# Antibody Fv substitutions against the putative mRNA interferase YoeB

Target, the putative mRNA interferase YoeB from Cytophagales: MKSQRSVKRDITFSLKALGDLQSWMTENPKIAQKIAEFAEECARTPFDGKGKPEPLKHGIYKTYWSRRLETGHRFIYKVDDSAVYIASCKGHYDDK

Starting Fv, with VH and VL each numbered sequentially: VH: EVQLVESGGVLVKPGGSLKLSCAASGFTFNRHAMSWVRQTPEKRLEWVATISHNSDNIYYTDDVKGRFTVSRDNARNNLFLQMSHLRSEDTGIYYCSRRDFNPVFAFWGRGTTLTVSS VL: DIQMTQSPTSLSVSVGETVTITCRISENVDINLAWYQQKEGKSPQLLVYAADNLADGVPSRFSGSGSGTQYSLKINSLQSEDFGNYYCQHAKSYPYTFGGGTKVEIK

The two are predicted to dock like this:
Amino acid sequence: MKSQRSVKRDITFSLKALGDLQSWMTENPKIAQKIAEFAEECARTPFDGKGKPEPLKHGIYKTYWSRRLETGHRFIYKVDDSAVYIASCKGHYDDK
Amino acid sequence: EVQLVESGGVLVKPGGSLKLSCAASGFTFNRHAMSWVRQTPEKRLEWVATISHNSDNIYYTDDVKGRFTVSRDNARNNLFLQMSHLRSEDTGIYYCSRRDFNPVFAFWGRGTTLTVSS
Amino acid sequence: DIQMTQSPTSLSVSVGETVTITCRISENVDINLAWYQQKEGKSPQLLVYAADNLADGVPSRFSGSGSGTQYSLKINSLQSEDFGNYYCQHAKSYPYTFGGGTKVEIK
Repeated sequence: MKSQRSVKRDITFSLKALGDLQSWMTENPKIAQKIAEFAEECARTPFDGKGKPEPLKHGIYKTYWSRRLETGHRFIYKVDDSAVYIASCKGHYDDK
Repeated sequence: EVQLVESGGVLVKPGGSLKLSCAASGFTFNRHAMSWVRQTPEKRLEWVATISHNSDNIYYTDDVKGRFTVSRDNARNNLFLQMSHLRSEDTGIYYCSRRDFNPVFAFWGRGTTLTVSS
Repeated sequence: DIQMTQSPTSLSVSVGETVTITCRISENVDINLAWYQQKEGKSPQLLVYAADNLADGVPSRFSGSGSGTQYSLKINSLQSEDFGNYYCQHAKSYPYTFGGGTKVEIK
């Protein structure tokens, strides 16, 4: 019966993540576009979709999620029912 | 410390209406989504409704759509559940809960008991 | 809707025993799985979130594990205050559903 509908969420960028997005607008606008697409998708379906979303198990981003933007670069976020909180969208961290 | 206190549960006849309230304190209420969860007499837990921090997004379990309305007053730190066309299957303990990251039901109130019976 | 099956439905155990409760789920929930404890006459309380992270104030004798479609809650050296009901709950997508519960009672 019932739809498995995703919670629709606001999107929040940290100052670091916003700076990352701004850098991509200059360096490679296609990646900036992908960040916007991931943000929109995460607002609806934060744990499934493009970029091979996976939970992070170690370090300062333990229990956050990651989607792959590009070789060496990740979209890192956490989620509640009100918002997707984007912590970083440039660079890679070590989940070990 | 987070405190959630539900009230308004009573005995109601089928088809009746009732409004539940939840008073919240000990946290920044307007930054958190809130939910109602009910517990049946058989001890099953059922999610009922969720309302985002600013009321822009509201979701209901299918059983209650069109009959229940969740709302909040962020100025007074209150969560509400307006119920109508009550059925015997709505009988249970109604908990108000603060939603947190990894979307869990992190804090629960004491509950208020609704009985729907002839 | 995502189906949640807890086993066992009940346990009769003594203080000091080790208890394992299992939650099987109809689809992959990607560690979006929580455990709650409800003592008699009280409201539920969060024990474990994101499959294996203890909530604040939860004793280290509790642990969560699992991935994909199967998760477990383990209580090492059960204490008298641990008797009650335990519920799993997925947090992947609406509707959020709970397991049917496991009653842990004194032998």

All structures and binding effects here are model predictions, and experiments might show something different.

## Round 1: VH Tyr59 to Phe, VL Ala91 to Ser

Predicted binding by this variant surpasses that of the starting design, making it the incumbent. In CDR-H2, Phe59 still rests on target Val7 but gives up the tyrosine's hydrogen bond to the target Lys8 backbone. Ser91 in CDR-L3 only grazes target Phe47, as alanine did. Elsewhere, VH His53 gains a hydrogen bond to target Asp10 and VH Pro103 meets target Asp80, while VL Tyr94 leaves Val7. These indirect changes may explain the gain.

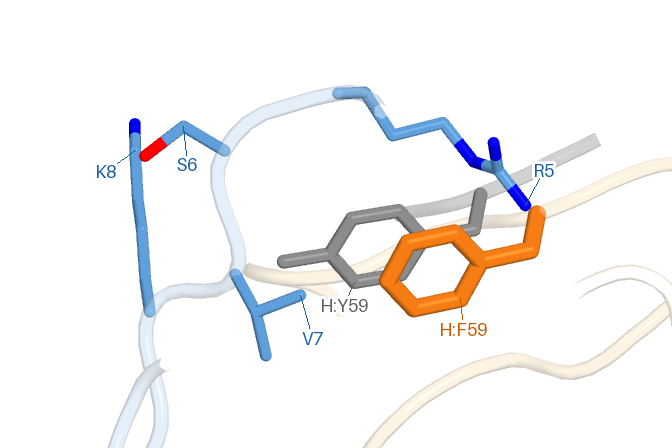
VH Tyr59 to Phe beside target Arg5, Val7 and Lys8, with the old side chain gray, the new one orange and target residues blue. Dashes in these pictures mark polar contacts in a single prediction; the discussion ignores those that don't recur across predictions.

## Round 2: VH Phe59 to Val, VL Tyr94 to Phe

Under these substitutions the interface is predicted to become stronger, and both carry forward. The smaller Val59 touches target Arg5 as well as Val7 in the N-terminal loop. Phe94 in CDR-L3 trades a hydrogen bond to target Asp81 for packing on Val7, while VL Tyr96 now packs against Asp81. Better nonpolar cover of Val7 may be the benefit, though neither substitution is isolated.

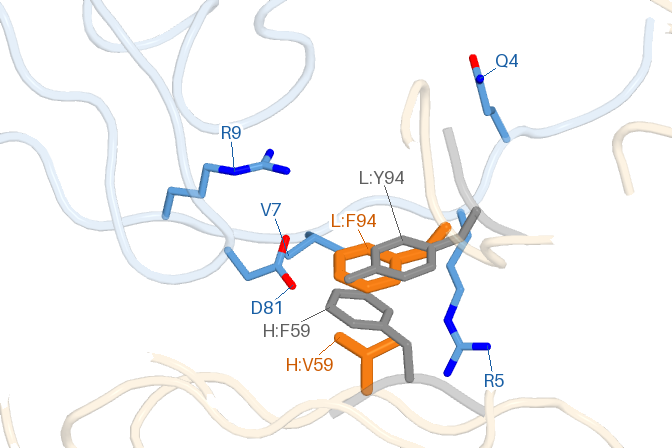
VH Phe59 to Val and VL Tyr94 to Phe near target Arg5, Val7 and Asp81.

## Round 3: VL Ile31 to Leu, VL Asn32 to Phe

The computed call on binding is strongly unfavorable, and the incumbent stays. In its CDR-L1, Ile31 lies on target Pro55, a strand residue, and Asn32 on target Phe47, a loop residue. The variant cannot be placed reliably, so its contacts are unknown. A phenyl ring may be hard to accommodate in the incumbent's arrangement.

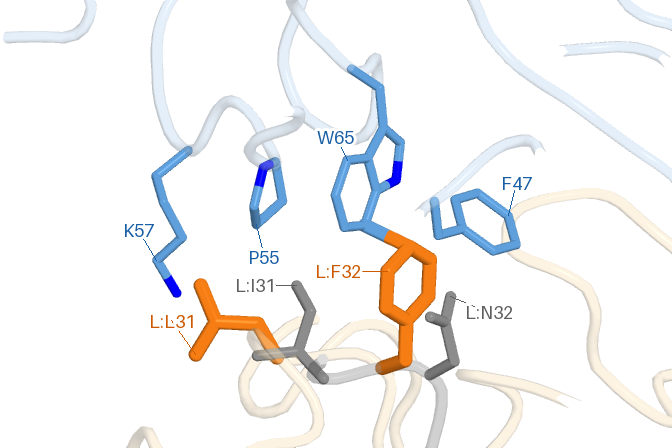
VL Asn32 to Phe and Ile31 to Leu near target Phe47, Pro55 and Trp65.

## Round 4: VL Asp30 to Tyr, VL Ser91 to Tyr, VL Lys92 to Gly

Predicted binding trails far behind that of the incumbent, and no dependable complex emerges. Asp30 in CDR-L1 packs on target Trp65 but sits near the like-charged target Asp48, so removing its charge could bring relief. However, Gly92 forfeits the lysine's salt bridge to Asp48 and its packing on target Phe47, while Tyr91 adds bulk nearby. Those costs could outweigh any benefit.

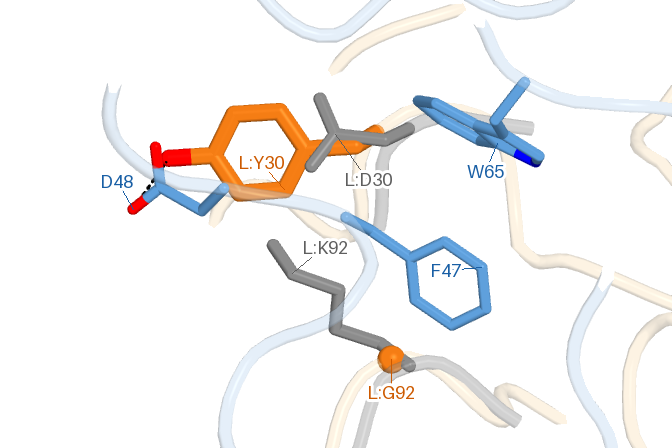
VL Asp30 to Tyr and Lys92 to Gly near target Phe47, Asp48 and Trp65.

## Round 5: VH His32 to Tyr, VL Phe94 to Tyr

The interface is expected to become neither stronger nor weaker, so the incumbent is kept. His32 in CDR-H1 has no lasting target contact, and tyrosine only brushes target Ser82. Tyr94 keeps the packing on target Val7 and restores the hydrogen bond to target Asp81, while VH Pro103 reaches target Phe47. The extra hydrogen bond may do little more than replace bonds to water.

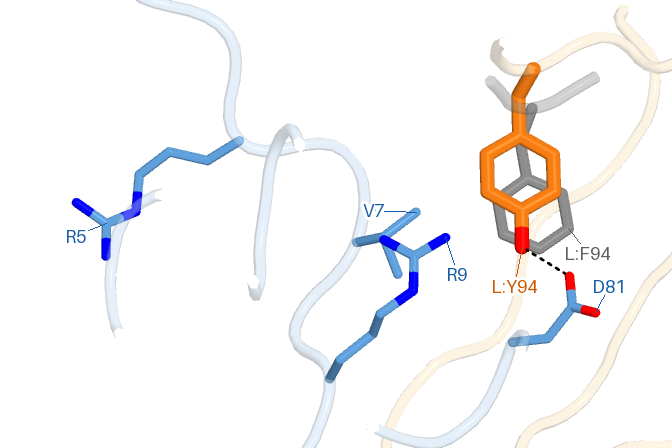
VL Phe94 to Tyr near target Arg5, Val7 and Asp81.

## Round 6: VH Val59 to Phe, VL Asn32 to Phe

The predicted effect on binding is heavily unfavorable, and the pair is dropped. Val59 lies against target Arg5 and Val7, and Asn32 against target Phe47, but the model cannot settle where the two rings go. Phe59 was tolerated in round 1, so suspicion falls more on Phe32, which is shared with round 3.

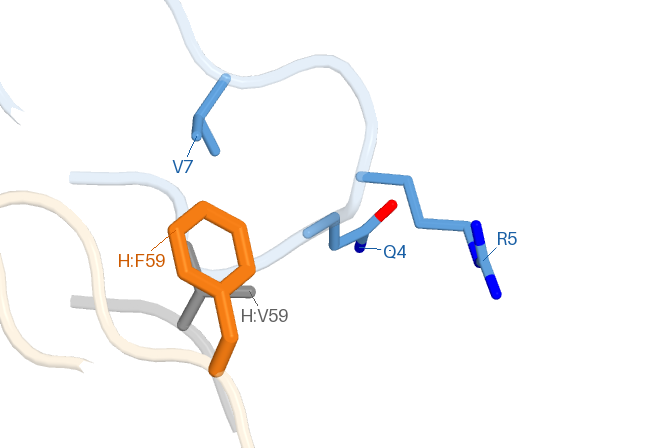
VH Val59 to Phe near target Gln4, Arg5 and Val7.

## Round 7: VH Asn54 to Pro, VH Phe101 to Tyr, VL Asp30 to Glu

Modelled binding falls below that of the incumbent, which remains. Pro54 loses a marginal touch on target Asp10 and may constrain the CDR-H2 backbone. Tyr101 in CDR-H3 packs where phenylalanine did, on target Asp80 and the strand residues Lys78 and Tyr85. Glu30 stays on target Trp65 and escapes the close approach to target Asp48. The contacts offer no clear reason for the decline.

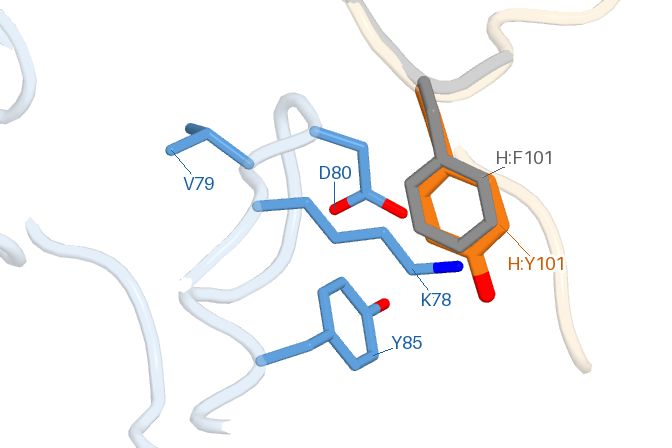
VH Phe101 to Tyr among target Lys78, Val79, Asp80 and Tyr85.

## Round 8: VH His32 to Tyr, VL Asn32 to Phe

The interface is predicted to become much weaker, with no trustworthy binding mode, and neither substitution is kept. VH His32 has no stable contact to lose, and its replacement was part of a neutral variant in round 5. Swapping the small, polar VL Asn32 for a ring beside target Phe47 is again the likelier problem in this background.

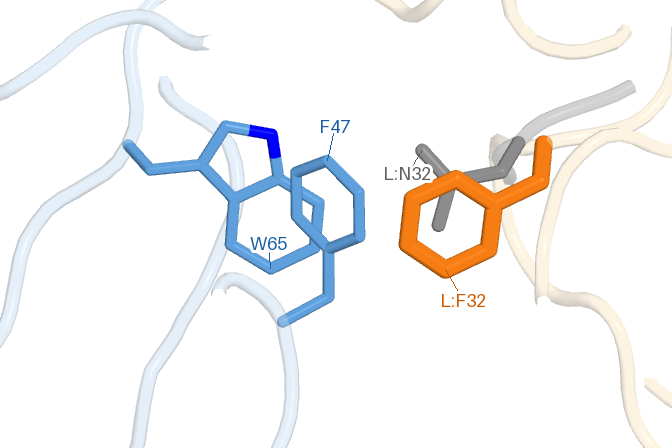
VL Asn32 to Phe near target Phe47 and Trp65.

## Round 9: VH Pro103 to Thr, VL Tyr49 to Phe, VL Ser91 to Lys

The computed verdict is sharply unfavorable, leaving the incumbent in place and the variant's contacts unresolved. Pro103 packs on target Asp80, and its ring probably helps shape CDR-H3. Framework Tyr49 scarcely reaches target Thr63, and Ser91 scarcely reaches target Phe47. A looser loop or a lysine charge beside that nonpolar ring could each be costly.

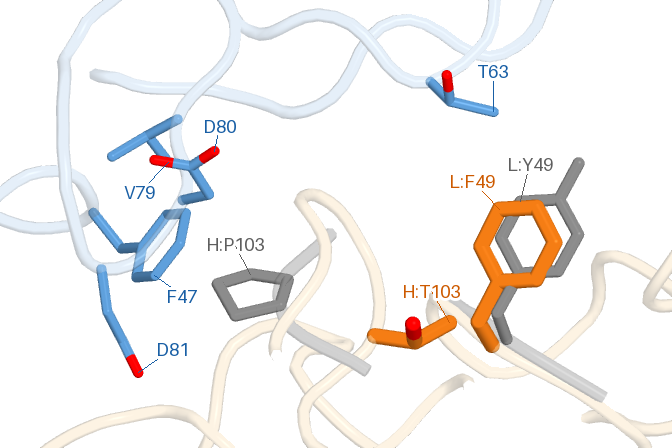
VH Pro103 to Thr and VL Tyr49 to Phe near target Phe47, Thr63 and Asp80.

## Round 10: VH Val59 to Tyr, VH Arg99 to Asn, VH Phe101 to Trp

Predicted binding lags far behind that of the incumbent, and the variant, whose placement is uncertain, is set aside. Neutral Asn99 cannot reproduce the CDR-H3 arginine's salt bridge to target Asp81. Trp101 brings a larger ring to the site formed by target Lys78, Asp80 and Tyr85. Tyr59, replacing the valine on target Arg5 and Val7, was present at the start and seems the least suspect.

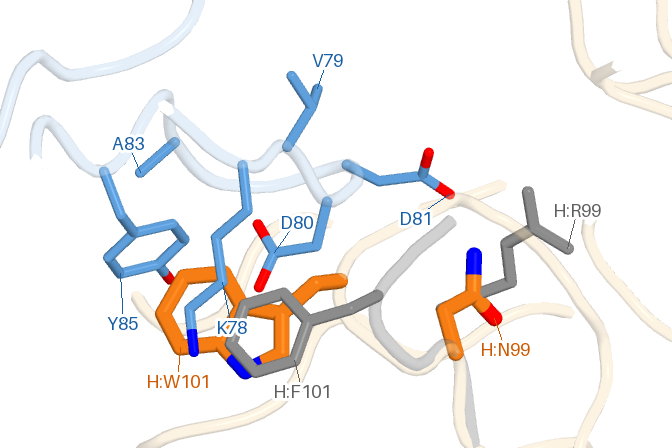
VH Phe101 to Trp and Arg99 to Asn, laid onto the earlier design's pose, near target Lys78, Asp80, Asp81 and Tyr85.

## Round 11: VH Thr50 to Ser, VH Phe101 to Leu, VL Asn32 to Arg

The interface is expected to weaken greatly, and the incumbent stands. No credible complex is available to inspect. Ser50 removes a methyl group from a CDR-H2 residue that packs on target Asp81, Leu101 removes the flat ring against target Lys78, Asp80 and Tyr85, and Arg32 puts a long, charged side chain by target Phe47. Any of these could contribute.

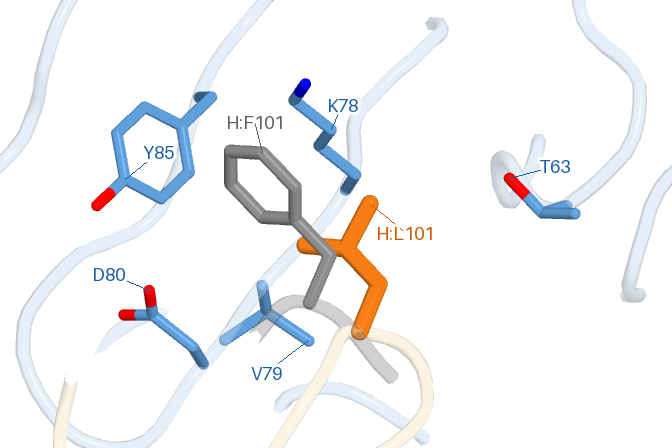
VH Phe101 to Leu near target Lys78, Asp80 and Tyr85.

## Round 12: VL Ile31 to Leu, VL Asn32 to Phe, VL Phe94 to Tyr

The predicted effect on binding is favorable, and this variant becomes the incumbent. The Fv shifts on the target. Position 31 moves from target Pro55 to Phe47, and Phe32 extends beyond Phe47 to target Arg9 and Pro46. Tyr94 keeps target Val7, packs on target Arg5 and forms a backbone-to-backbone hydrogen bond with it.

VH Asn102 gains packing on Phe47 and hydrogen bonds to target Trp65 and the Thr63 backbone. In exchange, VH Ala33 and Thr50 leave target Asp81, and VH His53 loses its backbone hydrogen bond to target Ser82.

Only Tyr94 separates this variant from that of round 3, yet it brought no evident gain in round 5. The substitutions therefore seem to cooperate, perhaps by favoring a position with room for Phe32. Since the new Arg5 bond uses backbone atoms, the hydroxyl's role is unexplained.

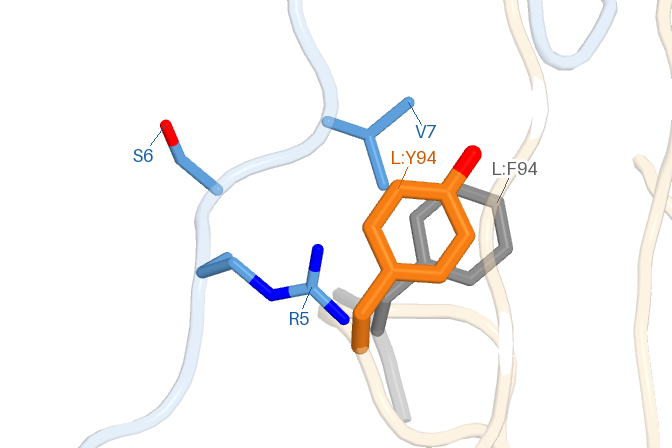
VL Phe94 to Tyr, with the old binder laid onto the new pose, beside target Arg5, Ser6 and Val7.

## Round 13: VH Phe101 to Pro, VH Pro103 to Phe

Computed binding falls far short of the incumbent's, and the swap is discarded. Pro101 only skims target Lys78, Val79 and Asp80, and loses Tyr85. Phe103 spreads from Asp80 onto target Phe47, Val79 and Asp81. The Fv shifts again, recovering the VH Ala33, Thr50 and His53 contacts, but VH Asn102 loses Phe47 and the target Thr63 backbone. The new packing apparently cannot compensate for disturbing positions 101 and 102.

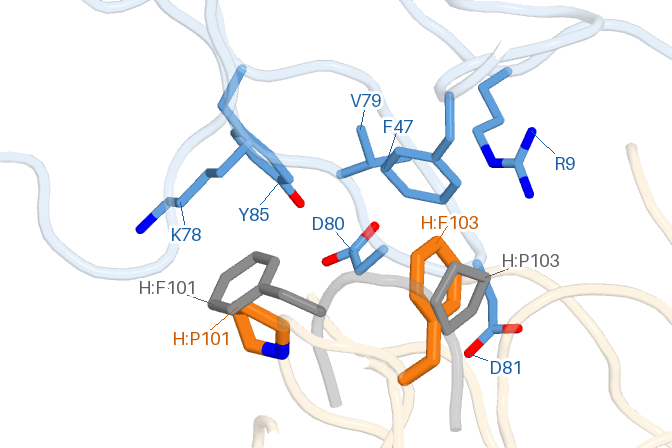
VH Pro103 to Phe and Phe101 to Pro near target Phe47, Lys78, Asp80 and Tyr85.

## Round 14: VH Pro103 to Thr, VL Leu31 to Ile

The interface is predicted to become far weaker, with no well-defined complex, so the incumbent holds. Thr103 removes the proline on target Asp80, and the beta-branched Ile31 may fit target Phe47 less well than leucine. Every replacement of Pro103 has accompanied a large decline, consistent with a role in shaping CDR-H3, though none was tested alone.

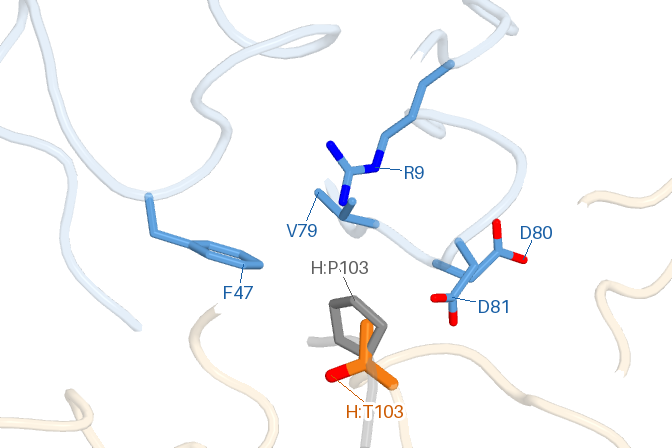
VH Pro103 to Thr near target Phe47, Asp80 and Asp81.

## Round 15: VL Asp30 to Gly, VL Ser93 to Met

The computed call is unfavorable, and neither substitution carries forward. Gly30 loses the aspartate's packing on target Thr45. Met93 in CDR-L3 trades serine's hydrogen bond to target Gln4 for faint contact with target Arg5 and Val7. VL Ile2 and Glu27 also release Gln4, and VH Asn102 leaves target Phe47. New packing by VH Pro103 on Phe47 and VL Leu31 on target Trp65 seems insufficient to offset these losses.

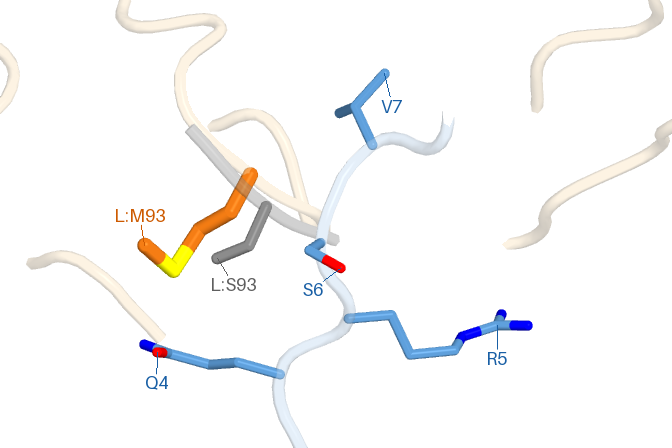
VL Ser93 to Met near target Gln4, Arg5 and Val7.

## The final design and what the target wants

The best design comes from round 12, with a confidently modelled interface and predicted binding far above that of the start. It carries VH Tyr59 to Val and VL Ile31 to Leu, Asn32 to Phe and Ala91 to Ser, with VL position 94 back at tyrosine.

Final sequence: VH: EVQLVESGGVLVKPGGSLKLSCAASGFTFNRHAMSWVRQTPEKRLEWVATISHNSDNIVYTDDVKGRFTVSRDNARNNLFLQMSHLRSEDTGIYYCSRRDFNPVFAFWGRGTTLTVSS VL: DIQMTQSPTSLSVSVGETVTITCRISENVDLFLAWYQQKEGKSPQLLVYAADNLADGVPSRFSGSGSGTQYSLKINSLQSEDFGNYYCQHSKSYPYTFGGGTKVEIK

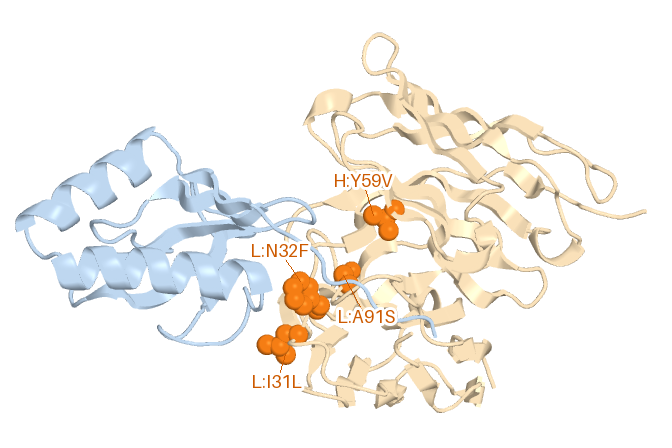
The whole final complex, with the target pale blue, the binder pale orange and side chains that differ from the start as orange spheres.

The predictions favor an intact CDR-H3. VH Arg99 supplies a positive charge for target Asp81, and Phe101 a plain aromatic ring for target Lys78, Asp80 and Tyr85. Asn102 offers hydrogen bonds to target Thr63, Trp65 and Val79, and Pro103 packs on Asp80.

Around target Phe47, they favor nonpolar VL Leu31 and Phe32, provided VL Tyr94 is present. The target's N-terminal loop suits aromatic VL Tyr94 and Tyr96 on Val7, and polar VL Ser93 and Glu27 at Gln4.

They argue against replacing VH Arg99, Phe101 or Pro103, putting bulky or charged residues at VL 91, stripping the side chain from VL 30, or introducing VL Phe32 without its partners. Each warning rests on combined substitutions, so the cost of any single one remains an inference.